# Fitting a minibinder to the sulfhydryl oxidase Erv1

A tryptophan on a loop, with a phenylalanine nearby and helices alongside, marks this site on the ERV/ALR domain of Erv1, the mitochondrial FAD-linked sulfhydryl oxidase of Schizosaccharomyces pombe.

Target sequence: RLPDVAELGRSTWTFLHAMAANFPKNPTPTQQNDMSSFLYNFSKFYPCWSCAEDLRIWMAKYGNSPRVDSRESLCEWICEAHNDVNERLGKPLFNCQVWSKKA

Starting minibinder, 65 residues: MLSKDDERLLQRAFEKALENGMDEDQATHFAFQVLAYVRQQDGEVSEEEKERIINEAISAFLKSN

This is the structural model for those sequences.
């Protein structure tokens, strides 16, 4: 049974979140550049045309370029990207800094 | 690399998210948010602490929505 568009989207976000969780805690400059390039190229070729265009538009906004300086930054960025998609779908959003040390 | 411990954590967090009204996409996002936080901790995280982390994240999600 072939996955539908919603299943493809869920699998895609699963991959992105898993990739971010496995990203180096302190990535080298080469690793940072490669991840940033990967994310931009991914957004260009992702097969869900409606989702991918919205993601590219969001990524082009000031302050929304991929944050690849650490695992924590990348995980937060993926969370923010996922929230943008979910906001357009009318779905609840996640707090991307649930355990942030603010006290 | 996902360990067997990581997979158990993901499954537990996913199930907890579904129990609290998240759909499968949200539960997946939630599960990996938990995993990322657990992996960010220095040293080994006990099963008791993992459950506490999950419950804190559930509470944060419910307060935001």
């Amino acid at each position: 049974r072939l996955p539908d568009v919603a299943e493809l989207g869920r699998s895609t976000w699963t991959f992105l979140h898993a990739m971010a969780a496995n990203f180096p805690k302190n990535p080298t400059p080469t690793q940072q550049n490669d991840m940033s390039s990967f994310l931009y190229n991914f957004s260009k070729f992702y097969p869900c045309w409606s989702c991918a265009e919205d993601l590219r538009i969001w990524m082009a906004k000031y302050g929304n370029s991929p944050r690849v300086d650490s695992r924590e930054s990348l995980c937060e960025w993926i969370c923010e990207a996922h929230n943008d998609v979910n906001e357009r779908l009318g779905k609840p959003l996640f707090n991307c800094q649930v355990w942030s040390k603010k006290a | 690399m996902l360990s067997k411990d990581d997979e158990r954590l993901l499954q537990r967090a996913f199930e907890k998210a579904l129990e609290n009204g998240m759909d499968e996409d949200q539960a997946t996002h939630f599960a990996f948010q938990v995993l990322a936080y657990v992996r960010q901790q220095d040293g080994e995280v006990s099963e008791e602490e993992k459950e506490r982390i999950i419950n804190e994240a559930i509470s944060a999600f419910l307060k935001s929505n």

All structures and binding effects here are computed estimates that only experiments could confirm. Each step mutates the working design, meaning the best so far, and mutations always refer to the binder.

## Step 1

Problem: Leu35, on binder helix 2, grazes target Ala21. The binder's terminal Asn65 rests on target Pro92 and hydrogen-bonds to the Leu93 backbone. What does L35F/N65W do?

Solution: Predicted binding is essentially unchanged, and neither mutation is kept. The larger side chains cannot be placed reliably, so their contacts offer no explanation.

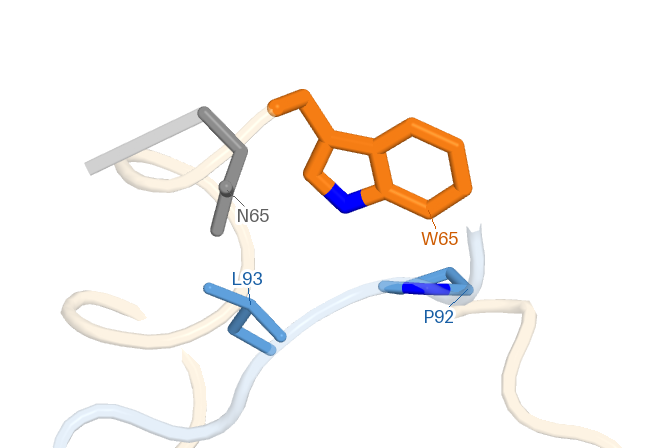
N65W beside target Pro92 and Leu93, with the old side chain gray, the new one orange and target residues blue. The close-ups each come from a single predicted structure, whose polar contacts are dashed; the discussion ignores those that don't recur across predictions.

## Step 2

Problem: Binder Glu24, on helix 2, forms a salt bridge with target Arg10, while Phe61, on binder helix 3, lies against target Pro92 and Phe94. How does E24W/F61M fare?

Solution: Predicted affinity probably decreases, so the working design stands. The new geometry is uncertain. Losing either the charge pair or the aromatic packing could be responsible.

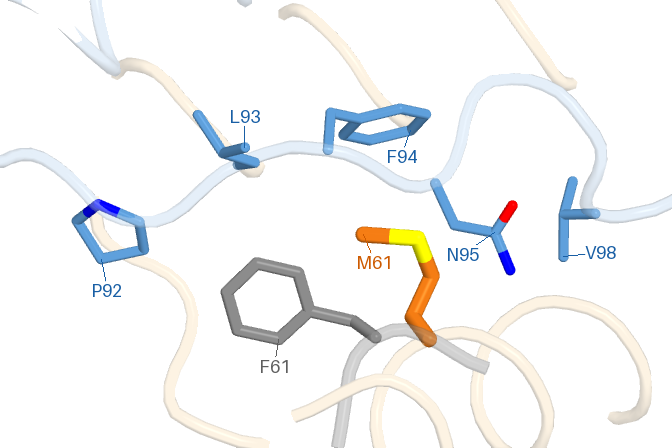
F61M with target Pro92, Phe94 and Val98.

## Step 3

Problem: Thr28, on binder helix 2, sits against target Thr14. What follows from T28Y?

Solution: The mutation is predicted to weaken binding and is dropped. No dependable pose emerges, but a tyrosine ring may be too large where these helices meet.

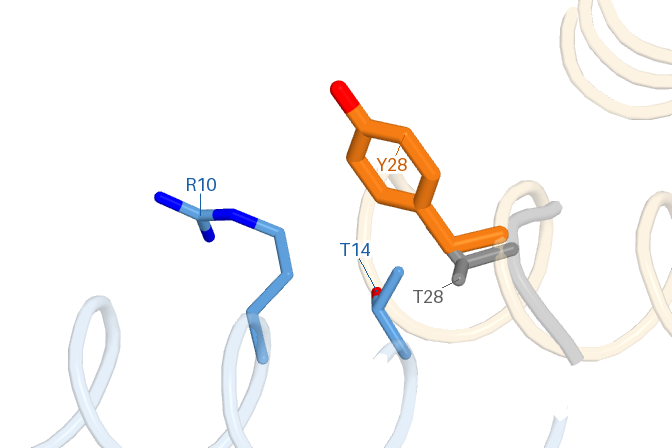
T28Y near target Arg10 and Thr14.

## Step 4

Problem: Binder Thr28 still touches target Thr14. What happens with T28S, which removes a methyl group and retains the hydroxyl?

Solution: The modelled interface improves, and T28S enters the working design. Ser28 hydrogen-bonds to target Thr14, and binder Gln40 gains packing against target Lys25. Taken with the tyrosine result, this suggests a tight spot where a smaller side chain lets the helix settle.

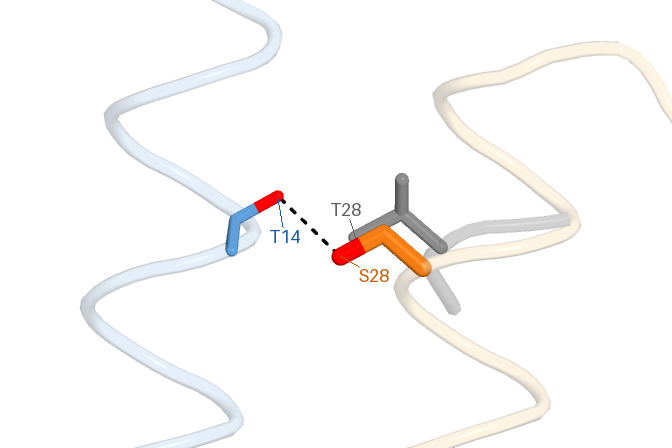
T28S next to target Thr14.

## Step 5

Problem: Met22, in a binder loop, contacts target Phe94, and Ile53, on binder helix 3, contacts target Trp99. What is the effect of M22V/I53V?

Solution: Predicted binding is reduced, and both are discarded. Neither valine can be located with confidence. Shorter side chains might fail to reach the target's rings, though the pair cannot show which matters.

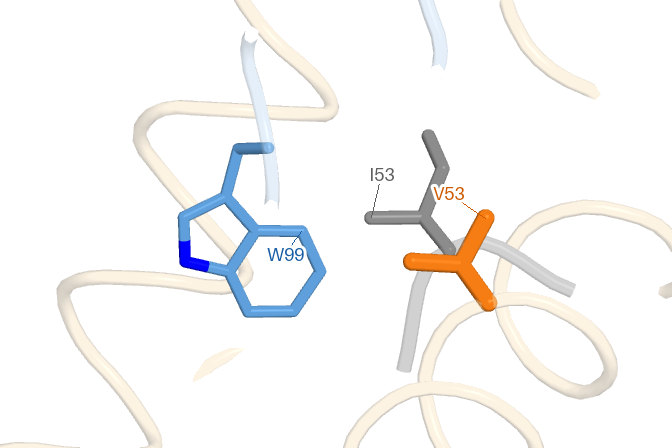
I53V beside target Trp99.

## Step 6

Problem: Arg39, on binder helix 2, hydrogen-bonds to target Asn22 and the Ala21 backbone, while its own backbone bonds to target Arg71. What does the charge reversal R39E do?

Solution: Predicted affinity stays about level, so Arg39 remains. Glu39 makes a salt bridge with target Arg71 and a backbone hydrogen bond to target Lys25. Among other shifts, binder Gln26 and His29 lose their packing against target Phe94. Gains and losses plausibly cancel.

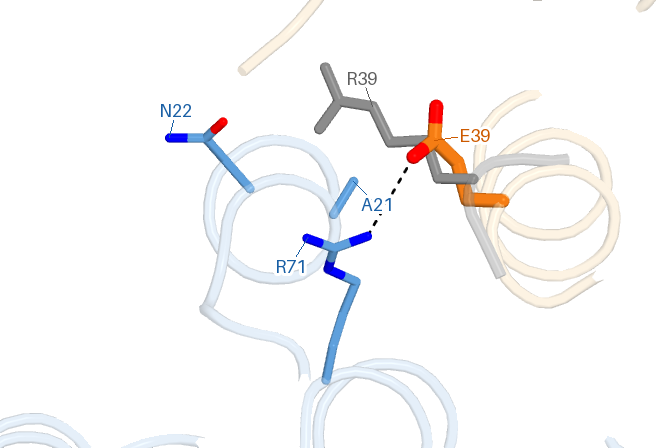
R39E among target Ala21, Asn22 and Arg71.

## Step 7

Problem: On binder helix 2, Ser28 hydrogen-bonds to target Thr14, and Phe32 covers target His17 and Ala18. How does S28T/F32L compare?

Solution: By the model, this variant is less likely to bind, and it is set aside. Its contacts are unresolved. Restoring threonine undoes an earlier gain, so the leucine cannot be judged separately.

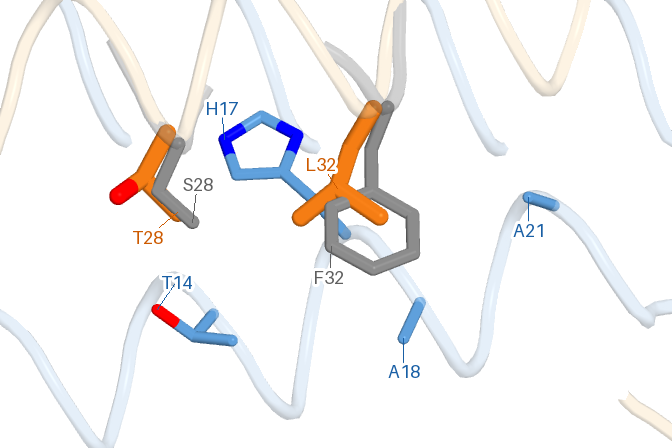
S28T/F32L with target Thr14, His17, Ala18 and Ala21.

## Step 8

Problem: Ala36, on binder helix 2, nestles against target Ala21 and Cys75. Binder Asn65 meets target Pro92 and the Leu93 backbone. What comes of A36Y/N65Q?

Solution: The modelled interface deteriorates, and the pair is dropped. With no trustworthy pose, crowding by tyrosine in an alanine-sized space is only an inference. The longer glutamine might also disturb the terminal hydrogen bond.

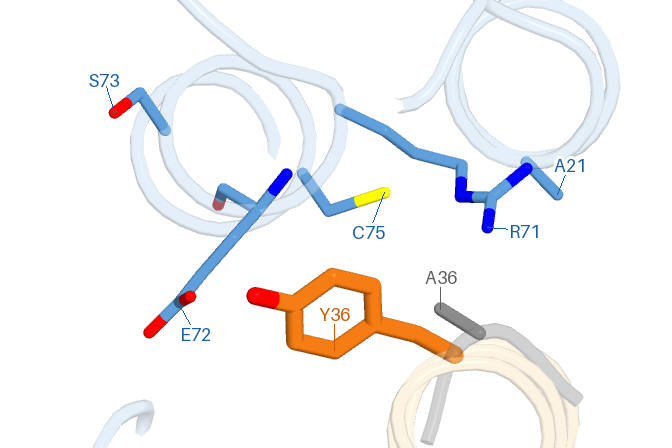
A36Y near target Ala21, Arg71 and Cys75.

## Step 9

Problem: Binder Phe30, on helix 2, and Phe61, on helix 3, both touch target Phe94, and the latter also reaches target Pro92. What does F30Y/F61L do?

Solution: Predicted affinity decreases, so both phenylalanines stay. The replacements have no reliable placement. An added hydroxyl or a lost ring could each upset the hydrophobic cluster around target Phe94.

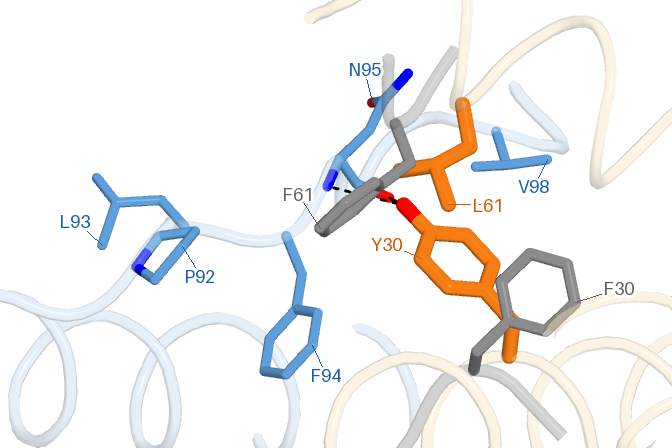
F30Y/F61L beside target Pro92, Phe94 and Val98.

## Step 10

Problem: Binder Phe32 lies over target His17 and Ala18, while Ser64, on binder helix 3, just brushes target Asn95. How does F32I/S64W fare?

Solution: Predicted binding is sharply reduced, and neither mutation survives. The arrangement is uncertain. Branched isoleucine may substitute poorly for a flat ring against histidine, but the bulky tryptophan could also contribute.

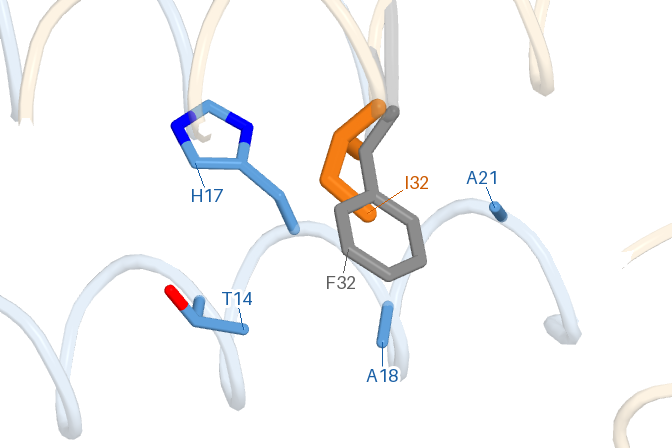
F32I with target Thr14, His17, Ala18 and Ala21.

## Step 11

Problem: Gln40, on binder helix 2, leans on target Lys25 and hydrogen-bonds to it through its own backbone. What follows from Q40D?

Solution: Q40D is predicted to strengthen binding and is carried forward. Asp40 retains the backbone bond and adds a salt bridge with target Arg71, while binder Val34 and Ile53 gain contacts with target Trp99. These gains seem to outweigh the nearby negative charge of target Glu72 and a lost hydrogen bond at binder Asn65.

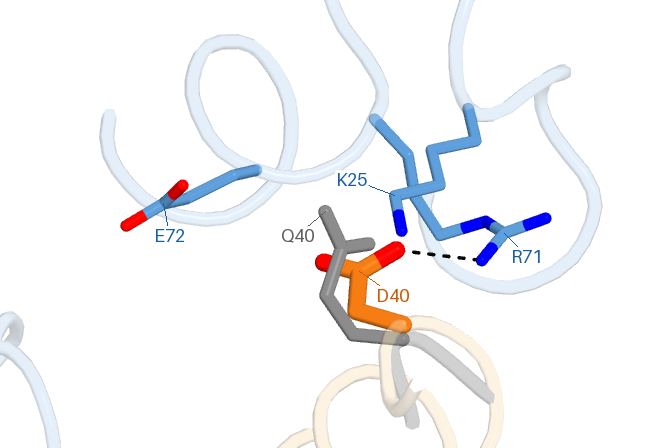
Q40D among target Lys25, Arg71 and Glu72.

## Step 12

Problem: On binder helix 2, Asp25 touches target Arg10, hydrogen-bonds to target His82 and pairs with target Lys91. Binder His29 contacts target His17, Cys79 and Phe94. What does D25E/H29T do?

Solution: Predicted affinity hardly moves, and the working design is retained. Glu25 preserves the aspartate's contacts and adds packing against target His82, whereas Thr29 no longer reaches target Cys79. One change may offset the other.

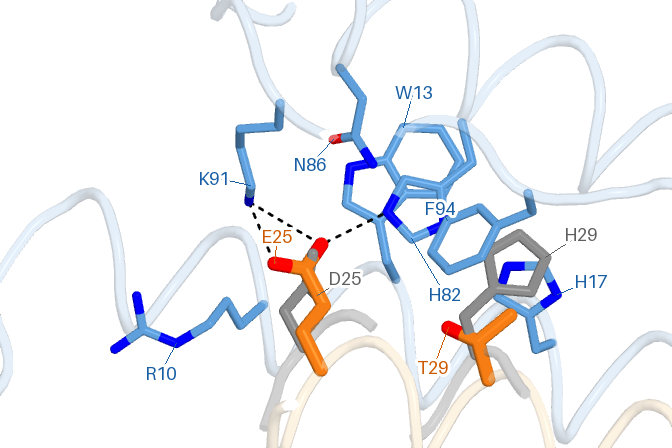
D25E/H29T with target Arg10, His17, His82, Lys91 and Phe94.

## Step 13

Problem: Ala60, on binder helix 3, makes only glancing contact with target Val98. What is the effect of A60M?

Solution: The modelled interface deteriorates, so alanine stays. Methionine still only skims target Val98. Some contacts appear elsewhere, but binder Asp25 loses its salt bridge and binder Phe30 leaves target Phe94. The extra bulk may shift the binder without adding useful local packing.

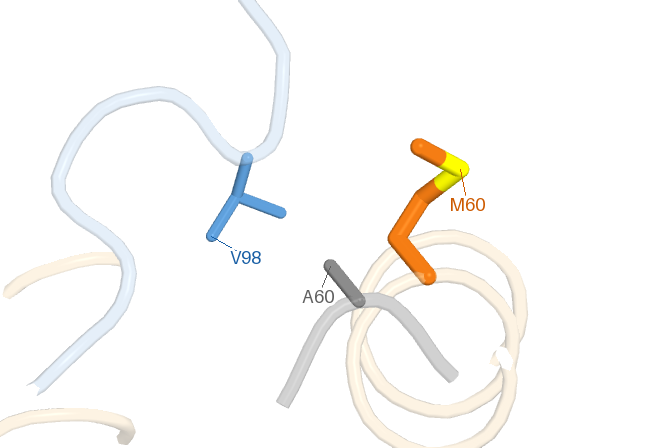
A60M next to target Val98.

## Step 14

Problem: Leu2, in the binder's opening loop, has no steady target contact. Binder Asp25 engages target Arg10, His82 and Lys91. How does L2F/D25E compare?

Solution: Predicted affinity increases, and both join the working design. Phe2 lies against target Ala18 and Asn22, and Glu25 again adds packing against target His82 while keeping its polar contacts. The ring plausibly extends the interface and the longer acid may fit more closely, but neither is tested alone.

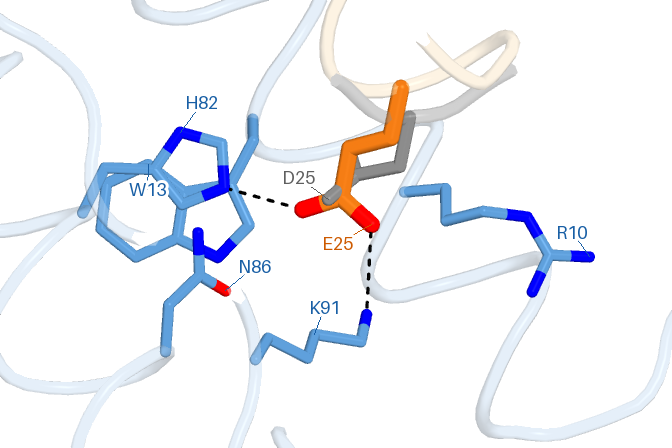
D25E near target Arg10, His82 and Lys91.

## Step 15

Problem: Met1, at the start of the binder, hydrogen-bonds through its backbone to target Asn22. What happens with M1T?

Solution: Predicted binding is about the same, and the mutation is not adopted. Contacts elsewhere are both gained and lost, while Thr1 makes the same bond, presumably because a backbone interaction depends little on the side chain.

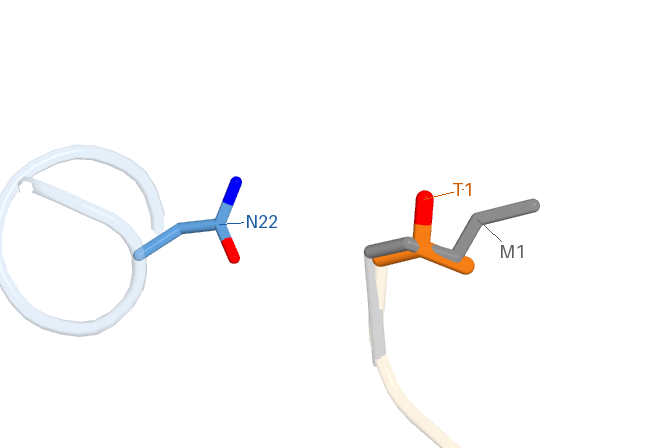
M1T beside target Asn22.

## Step 16

Problem: On binder helix 2, Phe32 now touches target His17, Ala18 and Ala21, and Ala36 also meets target Ala21. What comes of F32Y/A36V?

Solution: The model rates this variant less likely to bind, and it is discarded. Tyr32 loses contact with target Ala21, while Val36 adds target Cys75. The contacts do not clearly explain the decline, although extra bulk may be unwelcome along this closely fitted face.

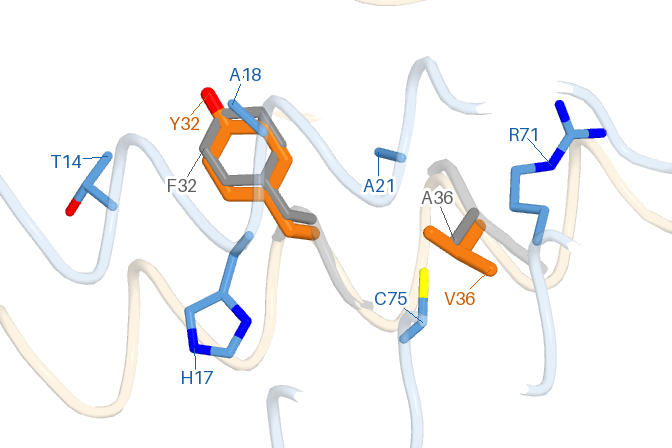
F32Y/A36V with target His17, Ala18, Ala21 and Cys75.

## Step 17

Problem: Gln33, on binder helix 2, contacts target Phe94 and Trp99 and hydrogen-bonds to the Asn95 backbone. Asp42, in a binder loop, forms a salt bridge with target Lys25. What does Q33F/D42R do?

Solution: Little changes in predicted affinity, so neither is kept. Phe33 fits among target Cys75, Cys79, Phe94, Cys96, Val98 and Trp99, while Arg42 finds no lasting partner. Broader hydrophobic packing may compensate for the lost hydrogen bond and salt bridge.

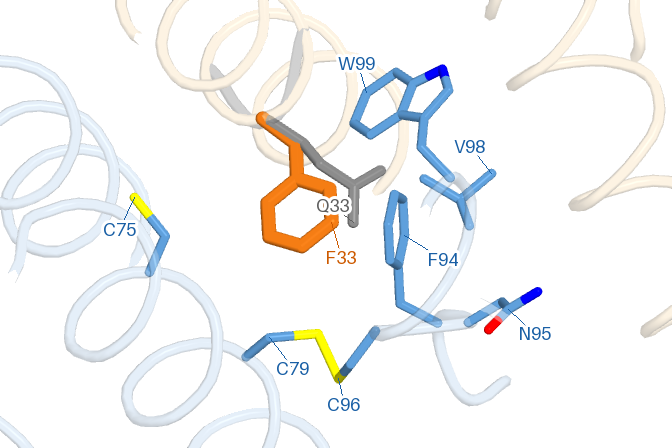
Q33F among target Cys75, Cys79, Phe94, Cys96 and Trp99.

## Step 18

Problem: On binder helix 2, Phe30 touches target Phe94. Binder Arg39 hydrogen-bonds to target Ala21 and Asn22 and meets target Arg71 through packing and a backbone bond. How does F30L/R39K fare?

Solution: Predicted binding is improved, and both are adopted. Leu30 maintains contact with target Phe94. Lys39 stays against target Arg71 despite their like charges but loses the bonds to target Ala21 and Asn22, so local contacts do not explain the gain. Helix 3 may seat better, since binder Glu56 regains a hydrogen bond to target Trp99 and binder Phe61 regains packing against target Pro92 and Phe94.

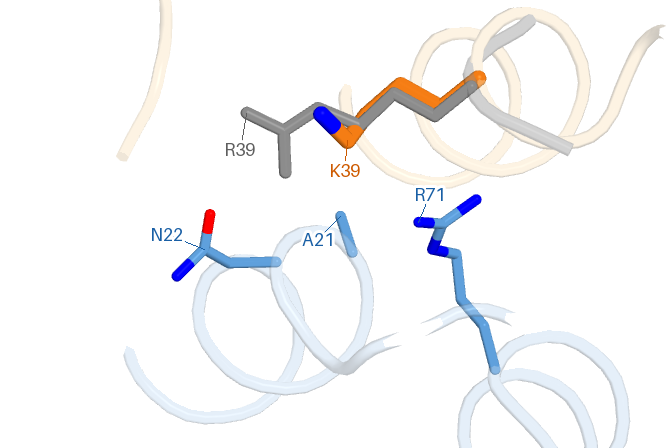
R39K near target Ala21, Asn22 and Arg71.

## The resulting design

The best design carries L2F/D25E/T28S/F30L/R39K/Q40D, and its predicted binding is far better than that of the start.

Final sequence: MFSKDDERLLQRAFEKALENGMDEEQASHLAFQVLAYVKDQDGEVSEEEKERIINEAISAFLKSN

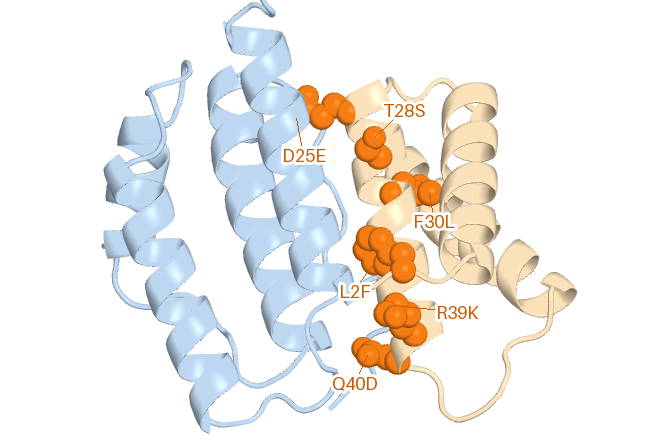
The final complex, with the target pale blue, the binder pale orange and side chains that differ from the start as orange spheres.

## What this target wants

The predictions favor hydrophobic cover for the target's aromatic loop. Binder Met22, Leu30 and Phe61 gather around target Phe94, joined by binder Gln26 and His29. Binder Gln33, Tyr37, Ile53 and Ala57 surround target Trp99, with a hydrogen bond from binder Glu56.

Along binder helix 2, they favor small residues flanking a ring: Ser28, Phe32 and Ala36. Serine's benefit is shown by a single mutation, although its hydrogen bond is not among the final contacts. Acids suit the basic rim, with binder Glu25, Asp40 and Asp42 facing target Lys91, Arg71 and Lys25, respectively. Binder Phe2 is favored together with Glu25, as is Leu30 together with Lys39.

The clearest things to avoid are bulky replacements at binder positions 28 and 60. On the weaker evidence of paired mutations, the predictions also discourage enlarging Ala36, replacing Phe32 or Phe61, and shortening Met22 and Ile53 together.